Target, elongation factor 1-beta from Sulfurisphaera tokodaii: MTDVLVVVKVFPESDEVNLDNLYEEIGKKLPAGYKLVRKETEPIAYGLKALIAYVQMPENVEGGTDTLEEIINSIQGVSHAEVVGITRLGF

Starting design, an 89-residue minibinder: GLTREERRERLLQKIERSQEMLALYRANVPRMARFAKELARRHGPDYSEAEQREHGRKLQEIVGLKEANVRKYERRIARLKRELAEVEQ

Predicted complex (target, then binder):
Amino acid sequence: MTDVLVVVKVFPESDEVNLDNLYEEIGKKLPAGYKLVRKETEPIAYGLKALIAYVQMPENVEGGTDTLEEIINSIQGVSHAEVVGITRLGF
Amino acid sequence: GLTREERRERLLQKIERSQEMLALYRANVPRMARFAKELARRHGPDYSEAEQREHGRKLQEIVGLKEANVRKYERRIARLKRELAEVEQ
């Protein structure tokens, strides 16, 4: 079945939020069939950094990536999360 | 397909979930606005005025994205409520 790689930009609530811990919390909250692949960080402003989470998920789920965004936005320490890229992982 | 009652129940569940998310997203707008002001106050003196304007612009773009997300969910709820009314007629 076809999976997609979804890139989620996650803005922390403060510069005191540990992005590695946040990444782990995302992994714990993902539904079956979703997988964290890797992470990166991106500077935003005044030394604050965003977490860039790469999530593999099935392409044909109802609601697309909305469920993923809602899950991540509901995690303590997250100010905002948004999908910034989607790439198919098949031919 | 779904019966009328099944469609009604699914719509009610979607509305409830969307209302929960809307409340969260609405709360996040002023939180981010306050956080942006705190960052500027705390760190601003370490940056030039030009840098402060650029950092402020980036933080305001994030606030704008949160505001857009609020509007997205407001429109979603309005649509779902119209669909529910149609099922009930």

The site on the target spans an acidic patch (Glu62, Asp66, Glu69, Glu70), a strand running from Ser79 to Glu82, and a hydrophobic patch (Phe11, Ile44, Ala45, Tyr46, Leu48). Two binder helices lie across it. All structures, and all verdicts on binding, are computed rather than measured. Each mutant is built on and compared with the template, the best design so far.

## Mutant 1

Arg17→Thr + Phe35→Tyr alters helix 1, where Arg17 pairs with target Glu70 and Phe35 rests against target Glu13, Ser14 and Leu48. With both swaps in place, predicted affinity is lower. Tyr35 hydrogen-bonds to target Asp15, but Thr17 makes no lasting contact. The lost salt bridge may outweigh the new bonds.

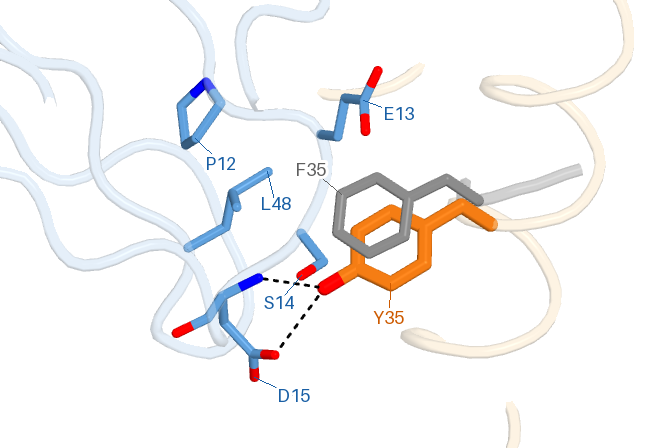
Phe35→Tyr, old side chain in gray and new in orange, with target Glu13, Ser14, Asp15 and Leu48 in blue. These views use one predicted model apiece and draw its polar contacts as dashes; the discussion ignores those that don't recur across predictions.

## Mutant 2

Gln52→Val + Leu59→Phe changes helix 2, where Gln52 grazes target Tyr46 and Leu59 covers target Ala45 and Tyr46. The pair is predicted to make the binder neither tighter nor looser. Phe59 also reaches target Leu48, but binder Phe35 loses that contact, suggesting that packing is merely redistributed.

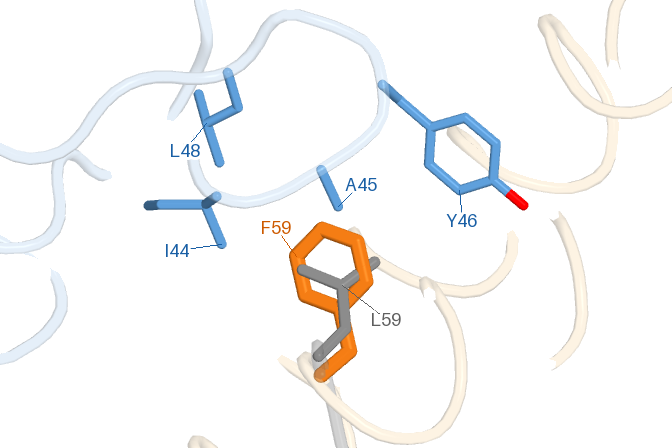
Leu59→Phe beside target Ala45, Tyr46 and Leu48.

## Mutant 3

Leu59→Ile reshapes the same side chain over target Ala45 and Tyr46. In the model, this mutant performs on par with the template. Ile59 keeps both contacts, so the position appears to accept several hydrophobic shapes. The starting design remains the template.

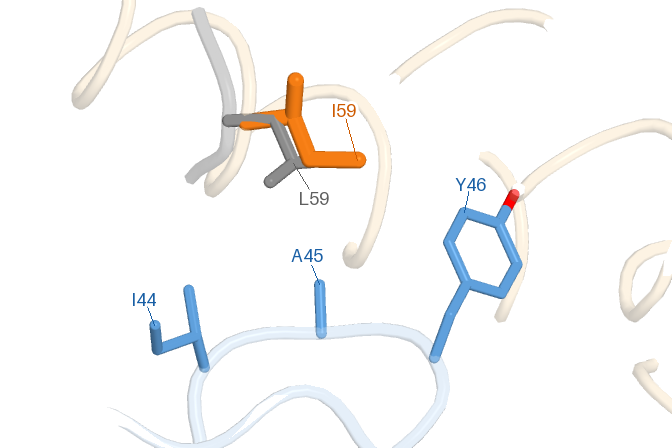
Leu59→Ile beside target Ile44, Ala45 and Tyr46.

## Mutant 4

Met32→Phe + Arg34→Ala replaces two helix 1 residues: Met32 skims target Ser79, and Arg34 has no stable partner on the target. Once both swaps are in, computed affinity is higher, and this becomes the template. Phe32 only brushes target Leu48 and Ser79, Ala34 stays unengaged, and binder Leu65 now meets target Glu82. These modest changes do not clearly explain the gain.

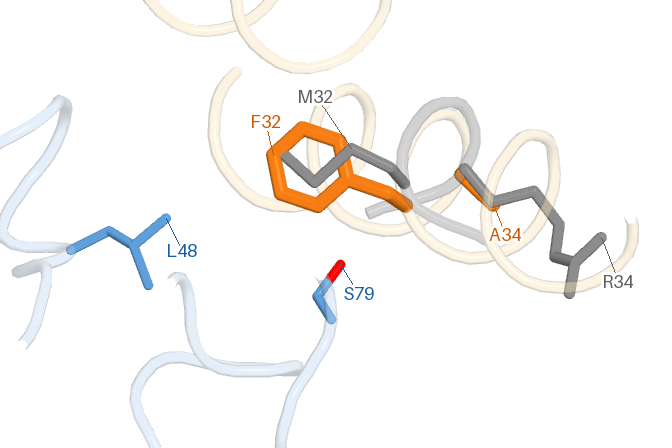
Met32→Phe + Arg34→Ala with target Leu48 and Ser79.

## Mutant 5

Leu39→Met + Gln52→Val changes a helix 1 leucine lying against target Tyr46 and Leu48, and the glutamine at the fringe of target Tyr46. The binder is expected to hold about as tightly as the template. Met39 keeps target Tyr46 and trades Leu48 for Asp15, while Val52 remains marginal. Keeping the tyrosine covered may be enough.

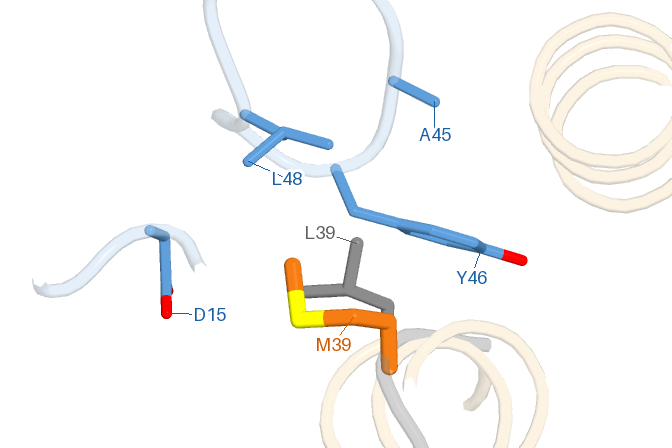
Leu39→Met among target Asp15, Tyr46 and Leu48.

## Mutant 6

Asn69→Arg lengthens a helix 2 residue that leans on target His80. The mutant performs better in the prediction and becomes the template. Arg69 retains that contact, forms salt bridges with target Glu69 and Glu82, and hydrogen-bonds to the backbone of target Ala81. A long, cationic side chain probably suits this position between acidic groups, even though binder Lys72 gives up target Glu69.

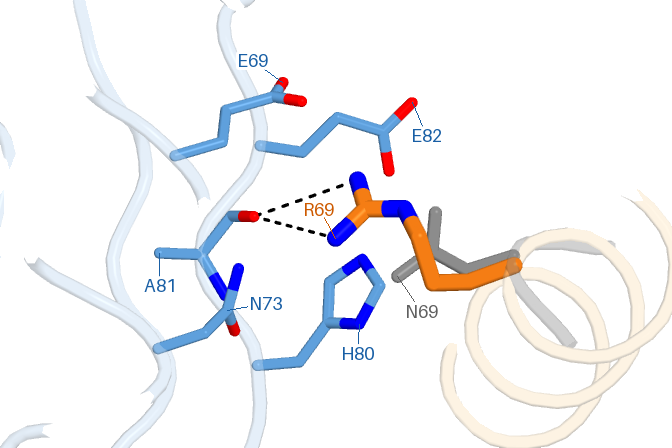
Asn69→Arg with target Glu69, His80, Ala81 and Glu82.

## Mutant 7

Lys14→Ala + Ile62→Val trims a helix 1 lysine, currently without a steady target partner, and a helix 2 isoleucine seated on target Phe11 and Ile44. Predicted affinity is essentially unchanged. Val62 keeps only target Phe11, while binder Phe32 and Phe35 gain contact with target Leu48 and Asp15, respectively, perhaps compensating.

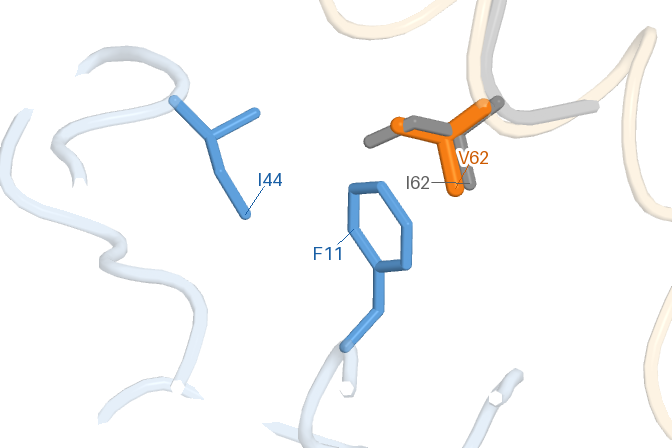
Ile62→Val beside target Phe11 and Ile44.

## Mutant 8

His43→Lys + Ile62→Met alters the helix 1 histidine against target Tyr46 and the isoleucine on target Phe11 and Ile44. The modelled result is a slightly looser binder. Both new residues keep those partners, but binder Lys66 loses its hydrogen bond to the backbone of target Ser79, which may contribute to the small cost.

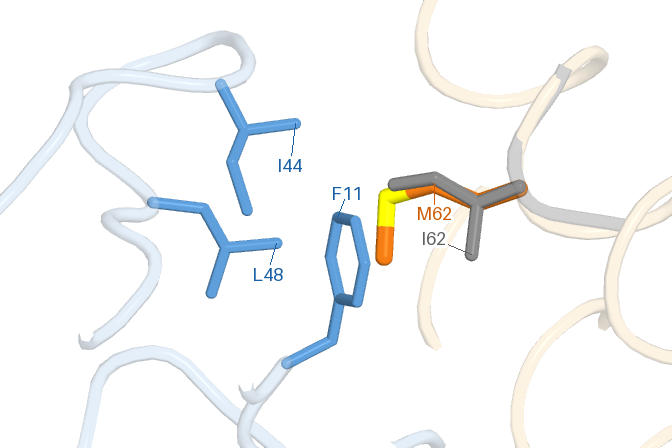
Ile62→Met beside target Phe11, Ile44 and Leu48.

## Mutant 9

Ile62→Tyr + Lys66→Leu replaces that isoleucine and a helix 2 lysine that hydrogen-bonds to target Ser79 and touches target His80. This mutant is predicted to perform worse than the template. Tyr62 hydrogen-bonds to target Ser79 and the backbone of target Phe11 and Pro12, whereas Leu66 offers only packing. The bulky, polar ring may fit poorly, though the swaps are not separated here.

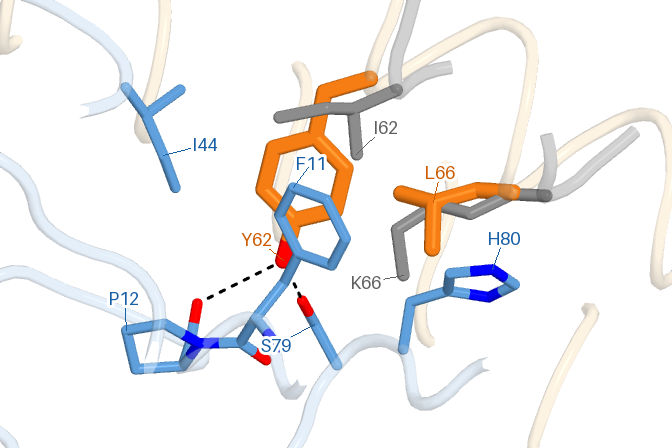
Ile62→Tyr + Lys66→Leu with target Phe11, Pro12, Ser79 and His80.

## Mutant 10

Arg10→His + Met21→Glu changes helix 1, where Arg10 forms a salt bridge with target Glu62 and Met21 lies against target Glu70. With these swaps, computed affinity falls. His10 hardly reaches its partner, and Glu21 sets a negative charge beside target Glu70. Lost attraction and added repulsion plausibly both count against it.

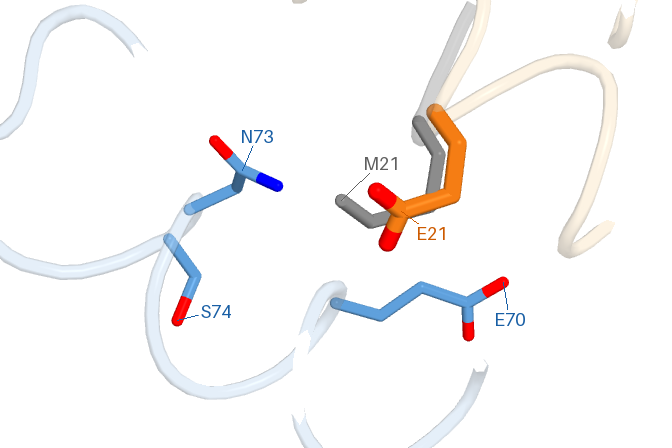
Met21→Glu near target Glu70, Asn73 and Ser74.

## Mutant 11

Met21→Ser + Tyr25→Ser shortens the helix 1 residues resting on target Glu70 and Asn73, respectively. The pair is expected to make a looser binder. Neither serine holds a contact with the target, suggesting that these positions need enough bulk to reach its helix.

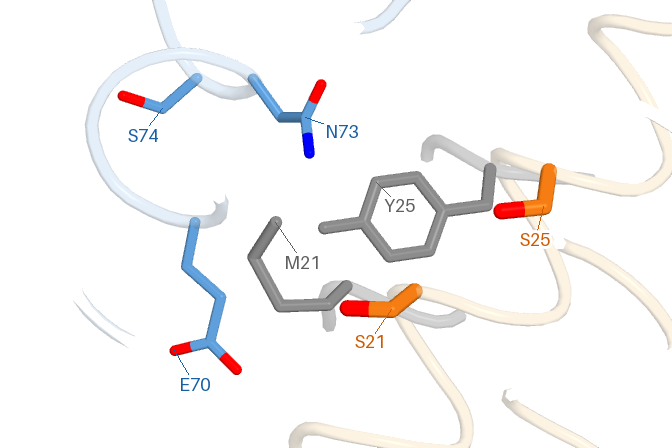
Met21→Ser + Tyr25→Ser opposite target Glu70, Asn73 and Ser74.

## Mutant 12

Tyr25→Phe removes just the hydroxyl from the ring on target Asn73. In the model, the mutant performs slightly worse than the template. Phe25 still lies on the same residue, so the contacts leave the small preference for tyrosine unexplained.

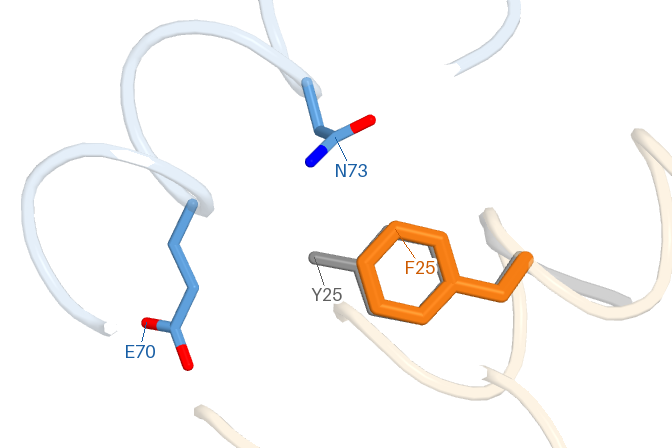
Tyr25→Phe beside target Glu70 and Asn73.

## Mutant 13

Ile62→Val + Lys66→Gln revisits the isoleucine on target Phe11 and Ile44 and the lysine on target Ser79 and His80. With both in the sequence, predicted affinity is higher, and this replaces mutant 6 as the template. Gln66 preserves the hydrogen bonds to the side chain and backbone of target Ser79, while Val62 lets go of target Ile44. Because the valine was part of a neutral pair in mutant 7, glutamine is the likelier contributor, perhaps by bonding without burying a charge.

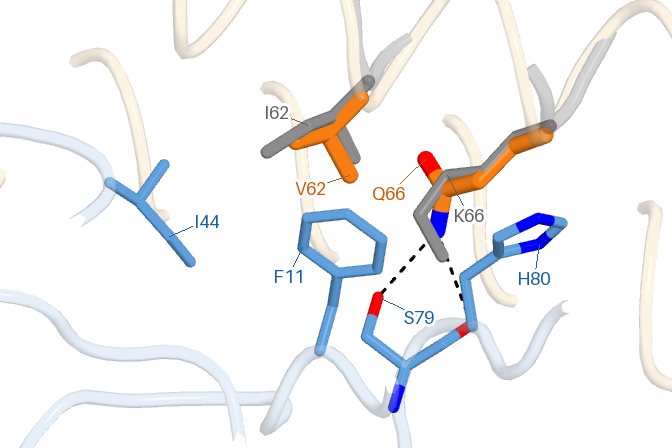
Ile62→Val + Lys66→Gln with target Phe11, Ile44, Ser79 and His80.

## Mutant 14

Gly1→Ser + Lys72→Arg changes the unengaged amino terminus and a helix 2 lysine paired with target Asp66. Modelled binding is neither tighter nor looser. Ser1 finds no partner, and Arg72 pairs with target Glu69 instead, apparently an even exchange of salt bridges.

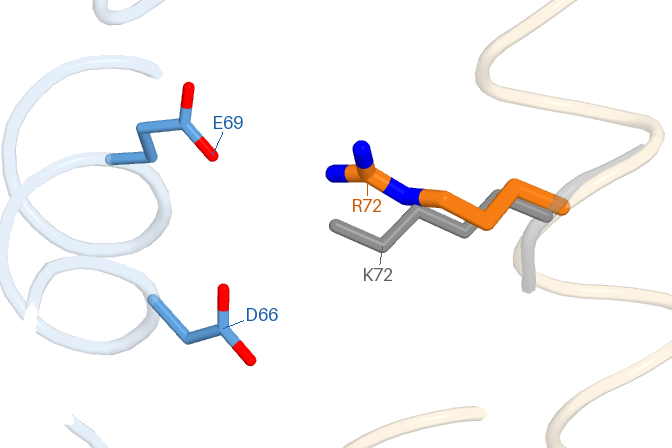
Lys72→Arg with target Asp66 and Glu69.

## Mutant 15

Leu24→Lys + Arg69→Leu replaces a helix 1 leucine grazing target Asn73 and Ser74, and the arginine engaging target Glu69, His80 and Ala81. The mutant is predicted to perform far worse than the template. Lys24 hydrogen-bonds to the backbone of target Asn73 and Ile75, but Leu69 only skims the surface, and binder Leu65 loses target Phe11 and His80. Losing the arginine's polar network is the likely main cause, although Lys24 may contribute.

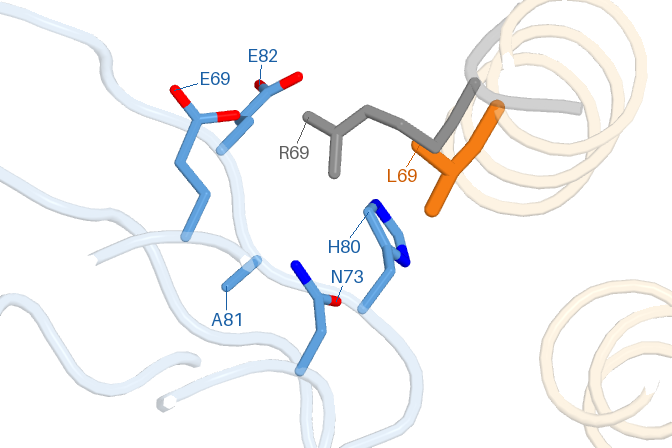
Arg69→Leu with target Glu69, Asn73, His80 and Ala81.

## Mutant 16

Gln66→Lys + Arg69→Asn restores two starting residues, replacing the glutamine bonded to target Ser79 and the arginine bonded to target Glu69 and Ala81. Once they are back, computed affinity is lower. Lys66 bonds to target Ser79 but not to its backbone, and Asn69 touches only target His80. The lost backbone bonds and arginine salt bridge probably account for the decline.

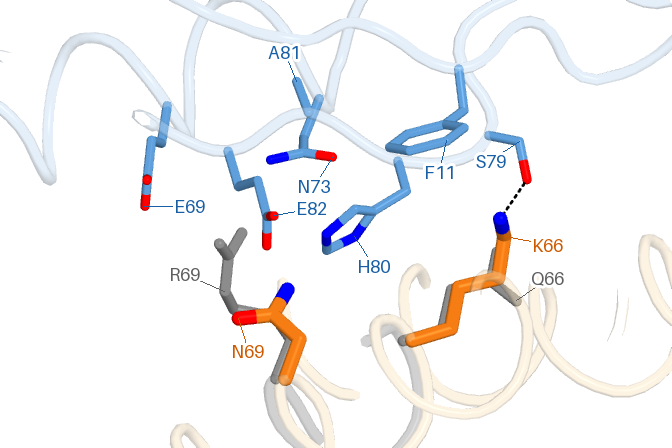
Gln66→Lys + Arg69→Asn with target Glu69, Ser79, His80 and Ala81.

## Mutant 17

Phe35→Leu + Arg69→Lys exchanges the ring on target Ser14, Asp15 and Leu48, and the arginine spanning target Glu69, His80 and Ala81. The binder is predicted to be about as tight as the template. Leu35 retains target Ser14 and Leu48. Lys69 lacks the backbone bond but pairs with target Glu69 and Glu82, suggesting that charge and reach matter most here.

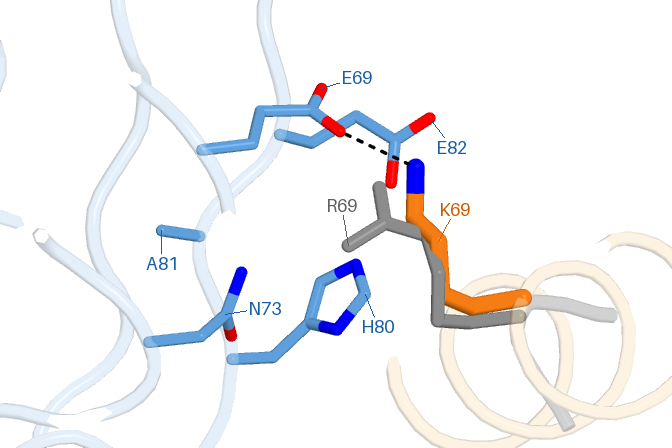
Arg69→Lys with target Glu69, His80 and Glu82.

## Mutant 18

Val62→Ile + Gln66→Ile alters the valine on target Phe11 and the glutamine on target Ser79 and His80. In the model, the mutant performs on par with the template. Ile62 regains target Ile44, and Ile66 sits against target Ser79 and His80 without hydrogen bonds. This sequence differs from mutant 6 only at position 66, so the gain in mutant 13 may owe more to removing lysine than to glutamine's bonds.

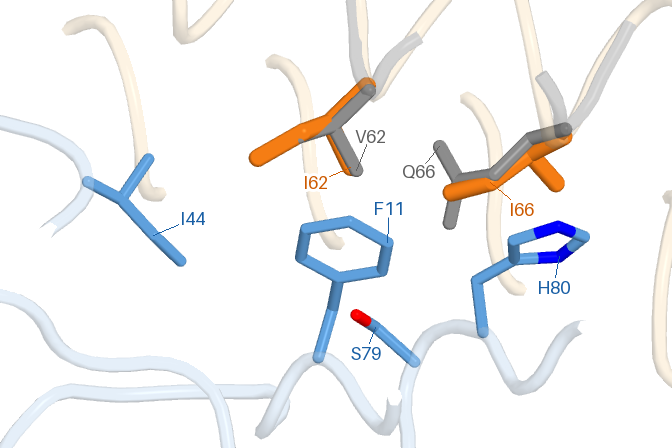
Val62→Ile + Gln66→Ile with target Phe11, Ile44, Ser79 and His80.

## Final design

The best design is mutant 13, carrying Met32→Phe + Arg34→Ala + Ile62→Val + Lys66→Gln + Asn69→Arg. It is predicted to bind far better than the starting design, and its interface is modelled with confidence.

Final sequence: GLTREERRERLLQKIERSQEMLALYRANVPRFAAFAKELARRHGPDYSEAEQREHGRKLQEVVGLQEARVRKYERRIARLKRELAEVEQ

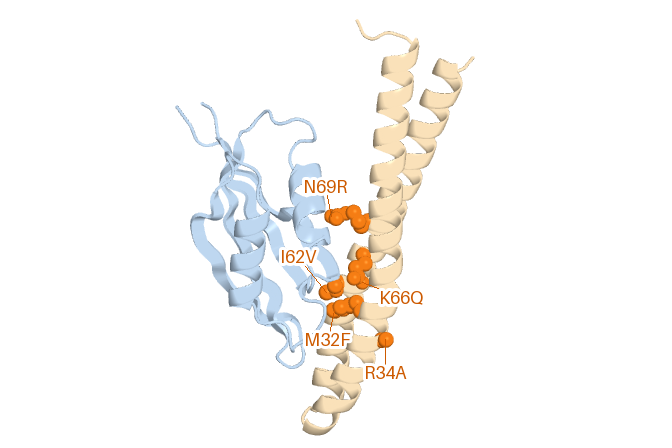
The final complex, target in pale blue and binder in pale orange, with side chains that differ from the start as orange spheres.

## What the target wants

The predictions most clearly favor a long, positive side chain, arginine or lysine, at binder position 69, within reach of target Glu69 and Glu82. Binder Arg10, Arg17, Lys72 and Arg76 complement the rest of the acidic patch, while Met21, Tyr25 and Tyr73 cover the target helix. Facing target Ser79, binder position 66 appears to prefer an uncharged residue, either glutamine or isoleucine.

On the hydrophobic patch, the predictions favor valine or isoleucine at binder position 62 and tolerate conservative hydrophobic swaps at 35, 39 and 59. Binder His43, Tyr47 and His55 help surround target Tyr46. Binder Phe32 and Ala34 are favored as a pair.

The changes to avoid, inferred mostly from paired swaps, are a neutral residue at binder position 69, loss of the arginines at 10 or 17, an acid at 21, small side chains at 21 and 25, and tyrosine at 62.